Interviewer: The target is a polyketide cyclase from Actinomycetota: MSVFDKQRGMFTAVRAYMQGAFPADDPMIGAMLGTHSTSFSNQTYAVAVSQGLLALQALDKKLQPSKPLAWLRPSDIASATIWGEGGGFREWLATNSEFQLRFTTTGGDKYKIMALGGWSMAKMMGQEYIDGLEAVGAWLDRARG

The starting design is an 89-residue minibinder: SSDDDELLLAALLGLFDALSIKYLQRAIRAGDPRAEEILEELKGSEINFETHARLFDRITAVLSPEDRERYTRSFRRVAEAQARYERSQ

The predicted pose of the binder on its target:
């Protein structure tokens, strides 16, 4: 029994919630958790993607939905930056760096979402979490052009 | 609460594991061949306090004085969280 079992269970529950929200004909490919931090606040998000959609779910401290789920299509992305060192997701993962996801919607909303990545996160949260980070990053990469 | 202590330990231990990997990578770039051996052992181990306590002397031996000081402070925080968690069990 690992001290990470509770965190892993919380992610599993969030992942199932997000999965259930996607249309049957466009199922979820992956999901991640991250934090949007400002000088004065932190906001936890679940970010999930399918082939055609990105879902944003603001979460409270108990990882329960705190706002309506927001849906984005690739055409809703005005710009995006997916942080990685020297060659994309796999090299970023190998360096154990923070995953940094920045994007702006055509409606003017801005997001900067940070998640711990790398070997430590893979061992704590499991491969599904790491696959989710990759899936979200790939979705935004395609959306920005 | 017991749940709060477990979640705190998990958060601190996960961050400390990531810090340990980062500092070992820095020691590898500085040319210390022992750091690579330690890093591979750490990556192949479960994340738990026992593993980090076992490797503590070997890790500190390959770090710069500045990194060693920061690493040791962070280790102390994890050790306190571990002890608190154990008392709550």
């Amino acid at each position: 029994m690992s001290v990470f079992d509770k965190q892993r269970g919380m992610f599993t529950a969030v992942r199932a919630y997000m999965q259930g929200a996607f249309p049957a004909d466009d199922p979820m490919i992956g999901a991640m958790l991250g934090t949007h931090s400002t000088s004065f606040s932190n906001q936890t998000y679940a970010v999930a993607v399918s082939q055609g959609l990105l879902a944003l779910q603001a979460l409270d401290k108990k990882l329960q939905p705190s706002k309506p789920l927001a849906w984005l299509r690739p055409s809703d992305i005005a710009s995006a930056t997916i942080w990685g060192e020297g060659g994309g997701f796999r090299e970023w993962l190998a360096t154990n760096s923070e995953f940094q996801l920045r994007f702006t919607t055509t409606g003017g909303d801005k997001y900067k979402i940070m998640a711990l990545g790398g070997w430590s996160m893979a061992k704590m949260m499991g491969q599904e979490y790491i696959d989710g980070l990759e899936a979200v990053g790939a979705w935004l990469d395609r959306a920005r052009g | 609460s017991s749940d709060d202590d477990e979640l705190l330990l998990a958060a601190l231990l996960g961050l400390f594991d990531a810090l340990s990997i980062k500092y070992l990578q820095r020691a590898i770039r500085a040319g210390d061949p022992r750091a690579e051996e330690i890093l591979e052992e750490l990556k192949g181990s479960e994340i738990n306090f026992e593993t980090h306590a076992r490797l503590f002397d070997r890790i500190t031996a390959v770090l710069s004085p500045e990194d060693r000081e920061r690493y040791t402070r962070s280790f102390r925080r994890v050790a306190e969280a571990q002890a608190r968690y154990e008392r709550s069990q």

Where do they meet?

Designer: Binder helix 1 runs past the target's Val3, Phe4 and Lys6, then on to its Leu116, Ser120 and Asn96. Helix 2 and the following loop reach target Trp119 and Lys123. These structures, and every binding change I describe, are computational predictions rather than observations.

Interviewer: Each mutant is built on the incumbent, the best design so far, and compared with it. Is complex formation favoured or disfavoured by p.Lys43Glu?

Designer: Strongly disfavoured, in the prediction. Binder Lys43, in helix 2, lies against target Trp119. Glutamate loses that contact, and neither a hydrogen bond from its backbone to target Lys123 nor extra packing along helix 1 compensates. Lysine's long, positive side chain may suit the aromatic ring better.

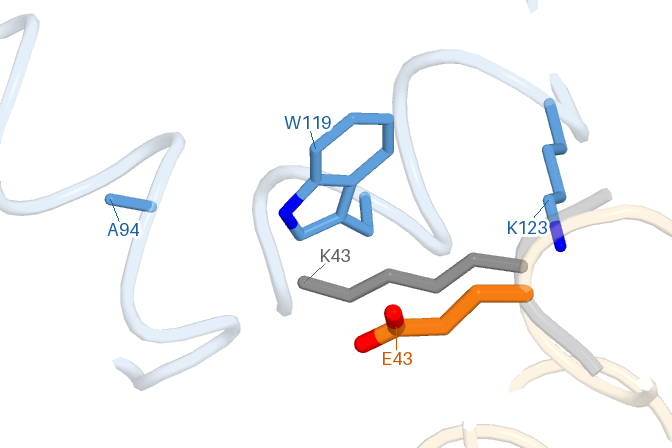
The p.Lys43Glu substitution, with the old side chain gray, the new one orange, and target Ala94, Trp119 and Lys123 blue. Here and below, any dashes link polar atoms that lie close in one sampled model; the discussion ignores those that don't recur across predictions.

Interviewer: Is p.Ile21Gln worse at binding than the incumbent?

Designer: Yes, it is predicted to be far worse. Binder Ile21, in helix 1, rests on target Asn96, whereas glutamine only grazes that residue and target Trp119 and Ser120. Binder Asp17 also loses its packing against target Ser120, and binder Gln25 its hydrogen bond to the target backbone. A branched, nonpolar side chain may keep this stretch seated.

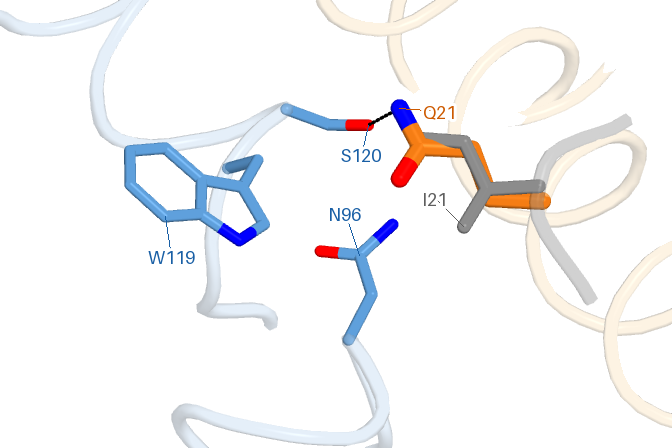
The p.Ile21Gln substitution beside target Asn96, Trp119 and Ser120.

Interviewer: Describe the change in predicted affinity from p.Ile47Gln.

Designer: Predicted affinity falls sharply. Ile47, in a binder loop, nestles against target Phe4, Ser120 and Lys123. The mutant cannot be placed reliably, so its contacts are unknown, but a polar amide is probably a poor partner for the phenyl ring.

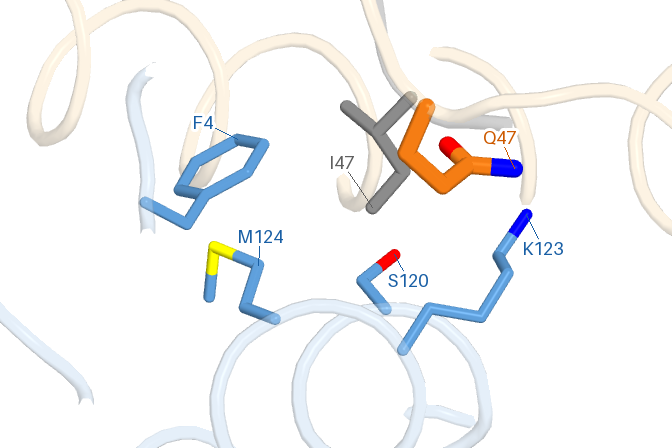
The p.Ile47Gln mutant laid onto the earlier design's pose, with target Phe4, Ser120, Lys123 and Met124.

Interviewer: Does p.Leu7Arg hold onto the target as well as before?

Designer: No, its modelled hold is much weaker. Binder Leu7, in helix 1, leans on target Lys6, while arginine finds no lasting contact. Binder Glu6 gains a salt bridge to that lysine, but binder Gln25 loses its hydrogen bond. Leucine may suit the hydrocarbon stem of the lysine better than a charged group does.

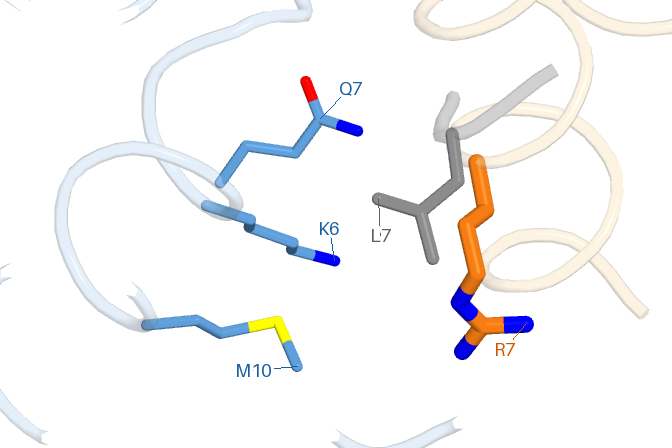
The p.Leu7Arg substitution with target Lys6, Gln7 and Met10.

Interviewer: Does p.Leu7Lys outperform the incumbent?

Designer: No, it is predicted to underperform badly. Its position on the target is too uncertain to read contacts from. Like arginine, it puts a charge where leucine offers a nonpolar surface, which may be their shared problem.

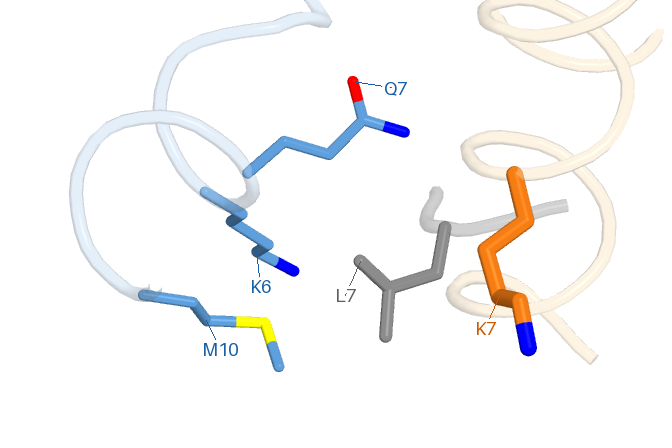
The p.Leu7Lys substitution with target Lys6, Gln7 and Met10.

Interviewer: Does p.Lys43Tyr favour or disfavour the complex?

Designer: The model disfavours it heavily. Tyrosine keeps the contact with target Trp119 and adds a hydrogen bond from its backbone to target Lys123, while binder Leu7 reaches target Met10. The contacts don't explain the loss. Both tyrosine and glutamate remove a positive charge, so perhaps that charge matters beside the ring.

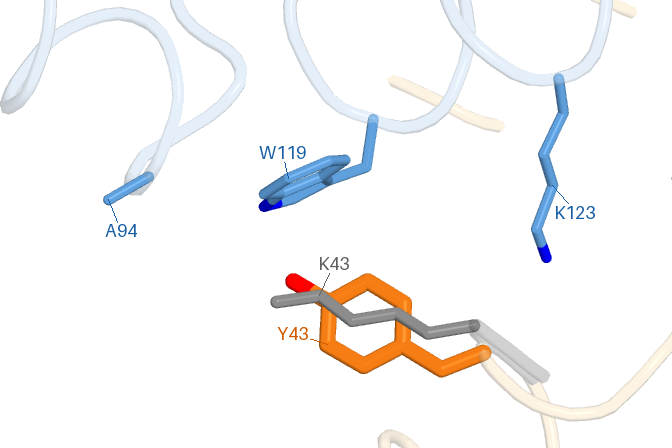
The p.Lys43Tyr substitution near target Ala94, Trp119 and Lys123.

Interviewer: Is p.Leu42Ile a worse binder than the incumbent?

Designer: No, it is predicted to be better, and it becomes the incumbent. Either residue at this helix 2 position hydrogen-bonds to target Lys123 through its backbone. The gains lie elsewhere: binder Glu6 now meets target Lys6, and binder Leu7 meets target Met10. Moving the side-chain branch may adjust how the helices sit, though the same gains accompany p.Lys43Glu and cannot be the whole explanation.

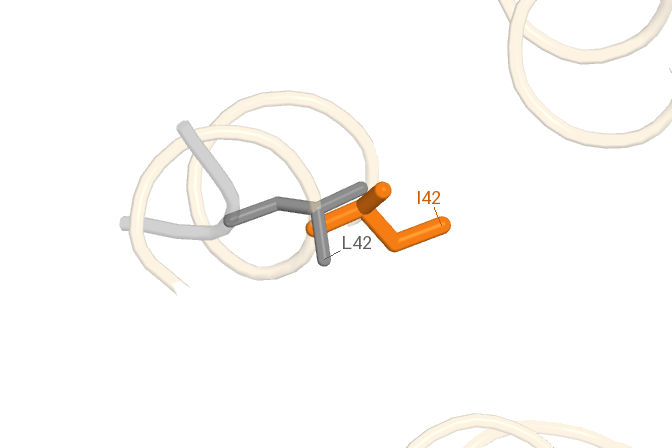
The p.Leu42Ile substitution, with no target residue close enough to be drawn.

Interviewer: With Ile42 carried forward, what happens to predicted affinity with p.Gly14Ala?

Designer: Predicted affinity drops steeply. Binder Gly14, in helix 1, just brushes target Phe4, Leu116 and Met124. Alanine presses against that methionine, but binder Leu13 loses its contact with target Phe4. Even a methyl group may be enough to prop the helix away.

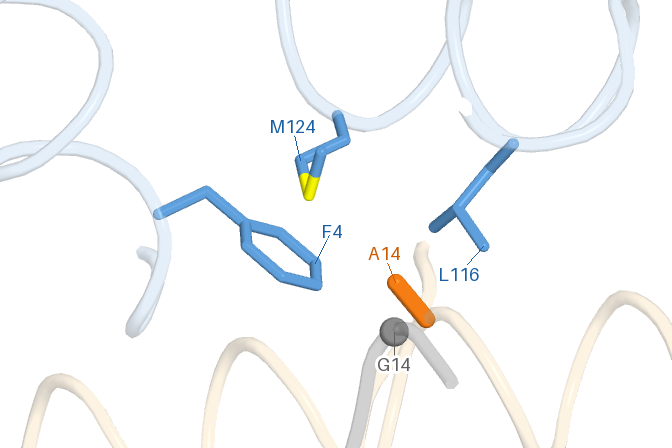
The p.Gly14Ala substitution among target Phe4, Leu116 and Met124.

Interviewer: Does p.Glu6Arg still hold on as well?

Designer: No, it is expected to hold on far less well. Binder Glu6, early in helix 1, sits against target Lys6, and the mutant has no dependable pose. Repulsion between arginine and that lysine is a plausible cause.

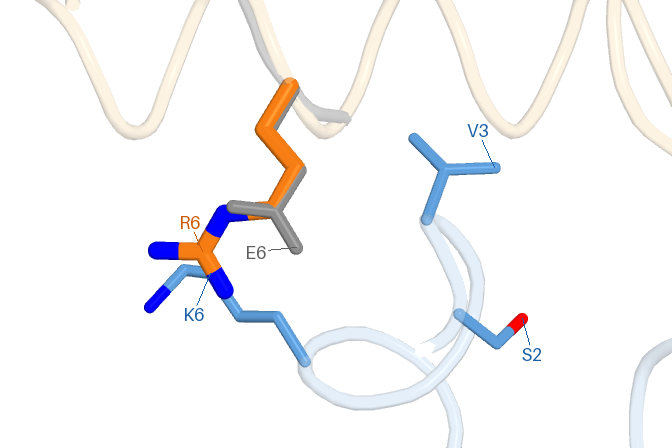
The p.Glu6Arg mutant laid onto the earlier design's pose, with target Ser2, Val3 and Lys6.

Interviewer: Does p.Ala10Lys beat the incumbent at binding?

Designer: No, its computed binding falls far short. Binder Ala10, in helix 1, tucks against target Phe4. The model cannot settle on a placement for the mutant; I infer that a long, charged side chain fits poorly in this close, nonpolar spot.

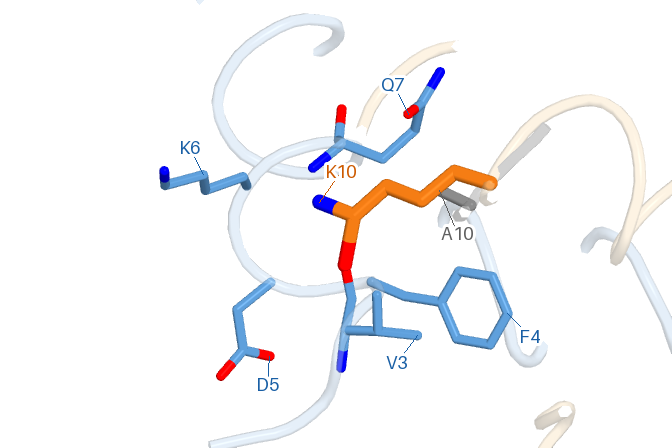
The p.Ala10Lys substitution beside the target stretch from Val3 to Gln7.

Interviewer: Is complex formation favoured by p.Leu39Asp?

Designer: No, it is predicted to be strongly disfavoured. Binder Leu39, in helix 2, only skims target Trp119, and aspartate keeps no steady contact. In helix 1, binder Leu7 and Leu9 lose target Met10 and Val3, respectively. Those distant losses suggest that Leu39 supports the binder's own shape.

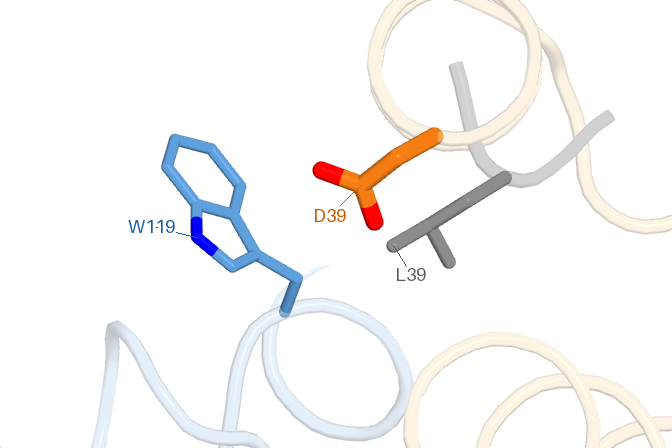
The p.Leu39Asp substitution near target Trp119.

Interviewer: Does p.Leu7Asp bind worse than the incumbent?

Designer: Yes, far worse by the prediction. In this incumbent, binder Leu7 spans target Lys6, Gln7 and Met10. Aspartate trades that packing for a salt bridge to the lysine, while binder Asp3 and Glu6 lose their contacts with it, including Asp3's own salt bridge. The new charge pair seems merely to displace an existing one.

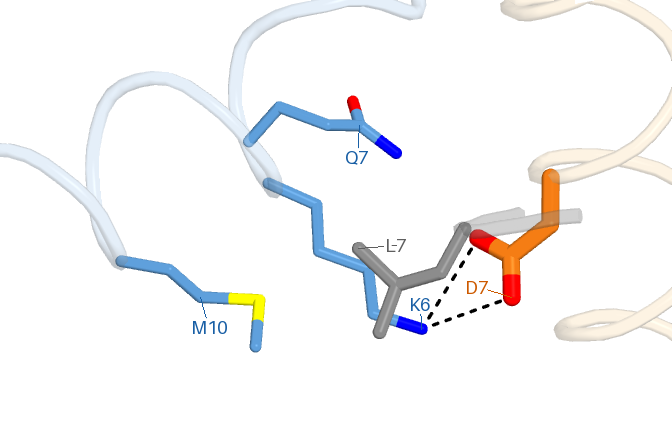
The p.Leu7Asp substitution with target Lys6, Gln7 and Met10.

Interviewer: How does predicted affinity respond to p.Leu39Gly?

Designer: Predicted affinity falls, though less severely than with aspartate there. The light touch on target Trp119 disappears, with no losses elsewhere. Both replacements may remove nonpolar support within the binder, with aspartate adding the cost of a charge.

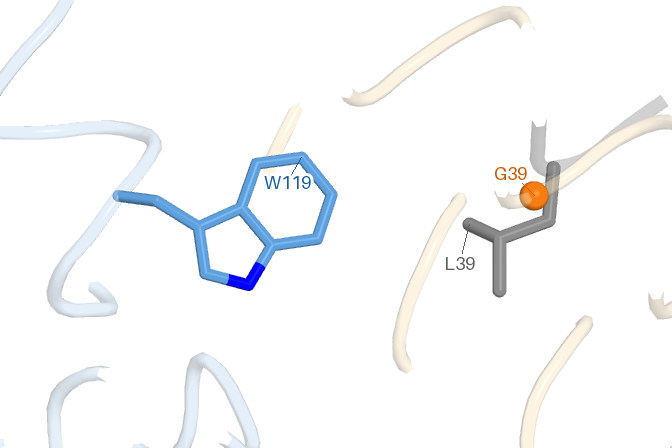
The p.Leu39Gly substitution near target Trp119.

Interviewer: Does p.Glu6Gln hold the target as well as before?

Designer: Yes, and even better in the model, so it becomes the incumbent, keeping Ile42. Glutamine preserves the packing against target Lys6 and adds a hydrogen bond to the backbone of target Val3. It is about the size of glutamate, but its amide can donate a hydrogen bond, which may explain the gain.

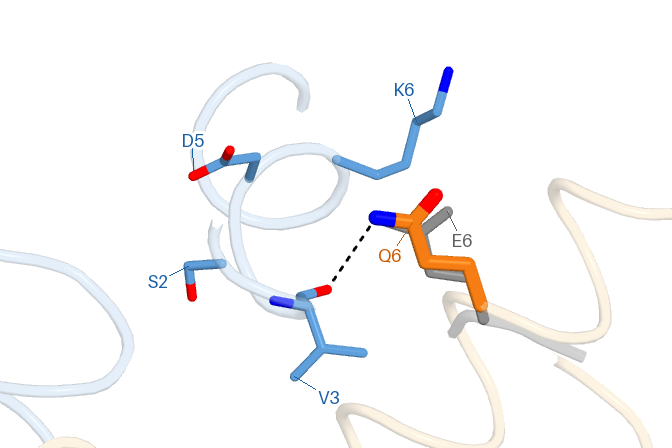
The p.Glu6Gln substitution with target Ser2, Val3, Asp5 and Lys6.

Interviewer: Does p.Leu7Glu outperform this incumbent?

Designer: No, its predicted binding is much poorer. Leucine's contacts with target Lys6, Gln7 and Met10 give way to an uncertain pose. Charges of either sign fare badly at binder position 7, which points to a need for nonpolar packing.

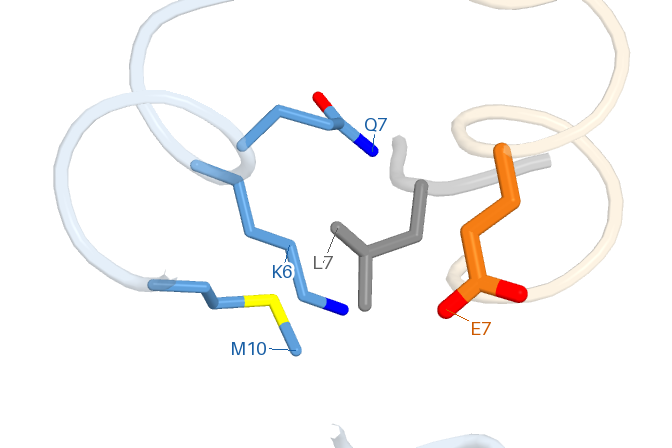
The p.Leu7Glu substitution with target Lys6, Gln7 and Met10.

Interviewer: With binder Gln6 present, does p.Gly14Ala favour or disfavour the complex?

Designer: The prediction again strongly disfavours it. Alanine turns glycine's light touch into packing against target Met124, but this time binder Ala18 loses target Leu116. On both backgrounds a nearby helix 1 contact is lost, consistent with crowding.

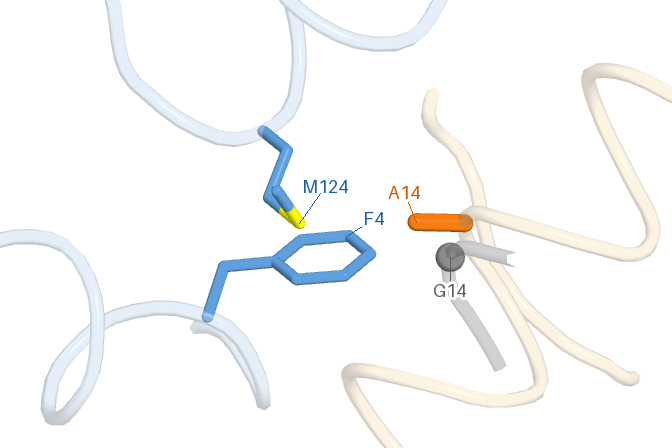
The p.Gly14Ala substitution beside target Phe4 and Met124.

Interviewer: Is p.Leu9Lys worse at binding?

Designer: Yes, it is computed to be much worse. Binder Leu9, in helix 1, covers target Val3. No trustworthy pose emerges for the mutant, but lysine probably matches valine's nonpolar surface less well.

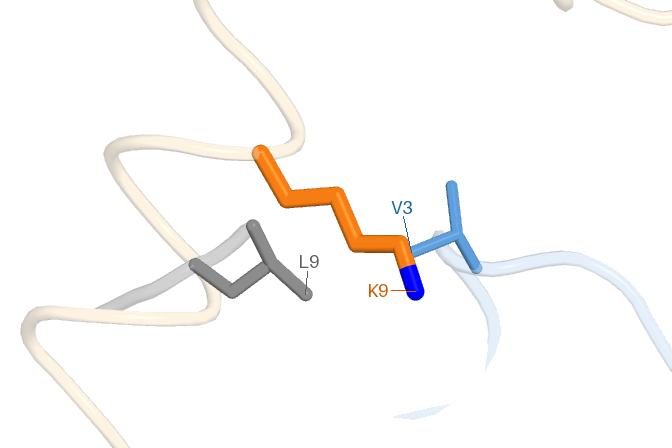
The p.Leu9Lys substitution beside target Val3.

Interviewer: Which design is best overall?

Designer: The p.Glu6Gln/p.Leu42Ile mutant, which has a confidently modelled interface and is predicted to bind better than the start: SSDDDQLLLAALLGLFDALSIKYLQRAIRAGDPRAEEILEEIKGSEINFETHARLFDRITAVLSPEDRERYTRSFRRVAEAQARYERSQ

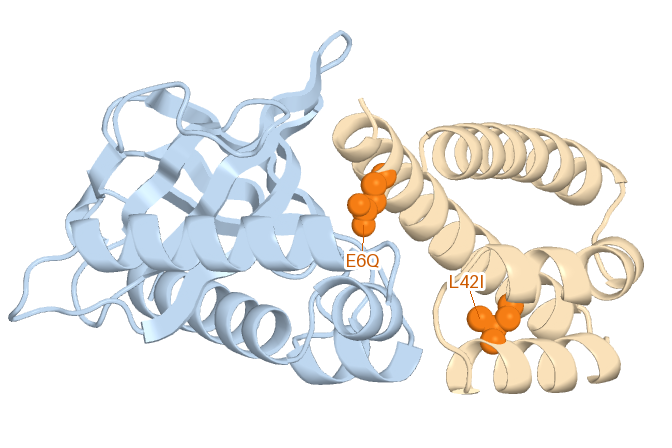
The whole final complex, with the target pale blue, the binder pale orange and the p.Glu6Gln/p.Leu42Ile side chains as orange spheres.

Interviewer: What does this target want from a binder?

Designer: The predictions favour a largely nonpolar face: binder Leu7 against target Lys6, Gln7 and Met10, Leu9 on target Val3, Ile21 on target Asn96 and Trp119, and Ile47 on target Phe4 and Lys123. Where helix 1 passes target Phe4, they favour small residues, with alanine at binder position 10 and glycine at 14.

Around that face, they prefer glutamine at binder position 6, bonding to the target backbone, and lysine at 43, beside target Trp119. Helix 2 does best with Ile42 and Leu39, perhaps for internal support, while the backbone of binder residues 42, 43 and 45 engages target Lys123.

They argue against charges at binder positions 7 and 9, arginine at 6, glutamine at 21 or 47, and added bulk at 10 or 14. They also caution against judging a substitution by one new salt bridge or packing contact, since it can cost contacts elsewhere.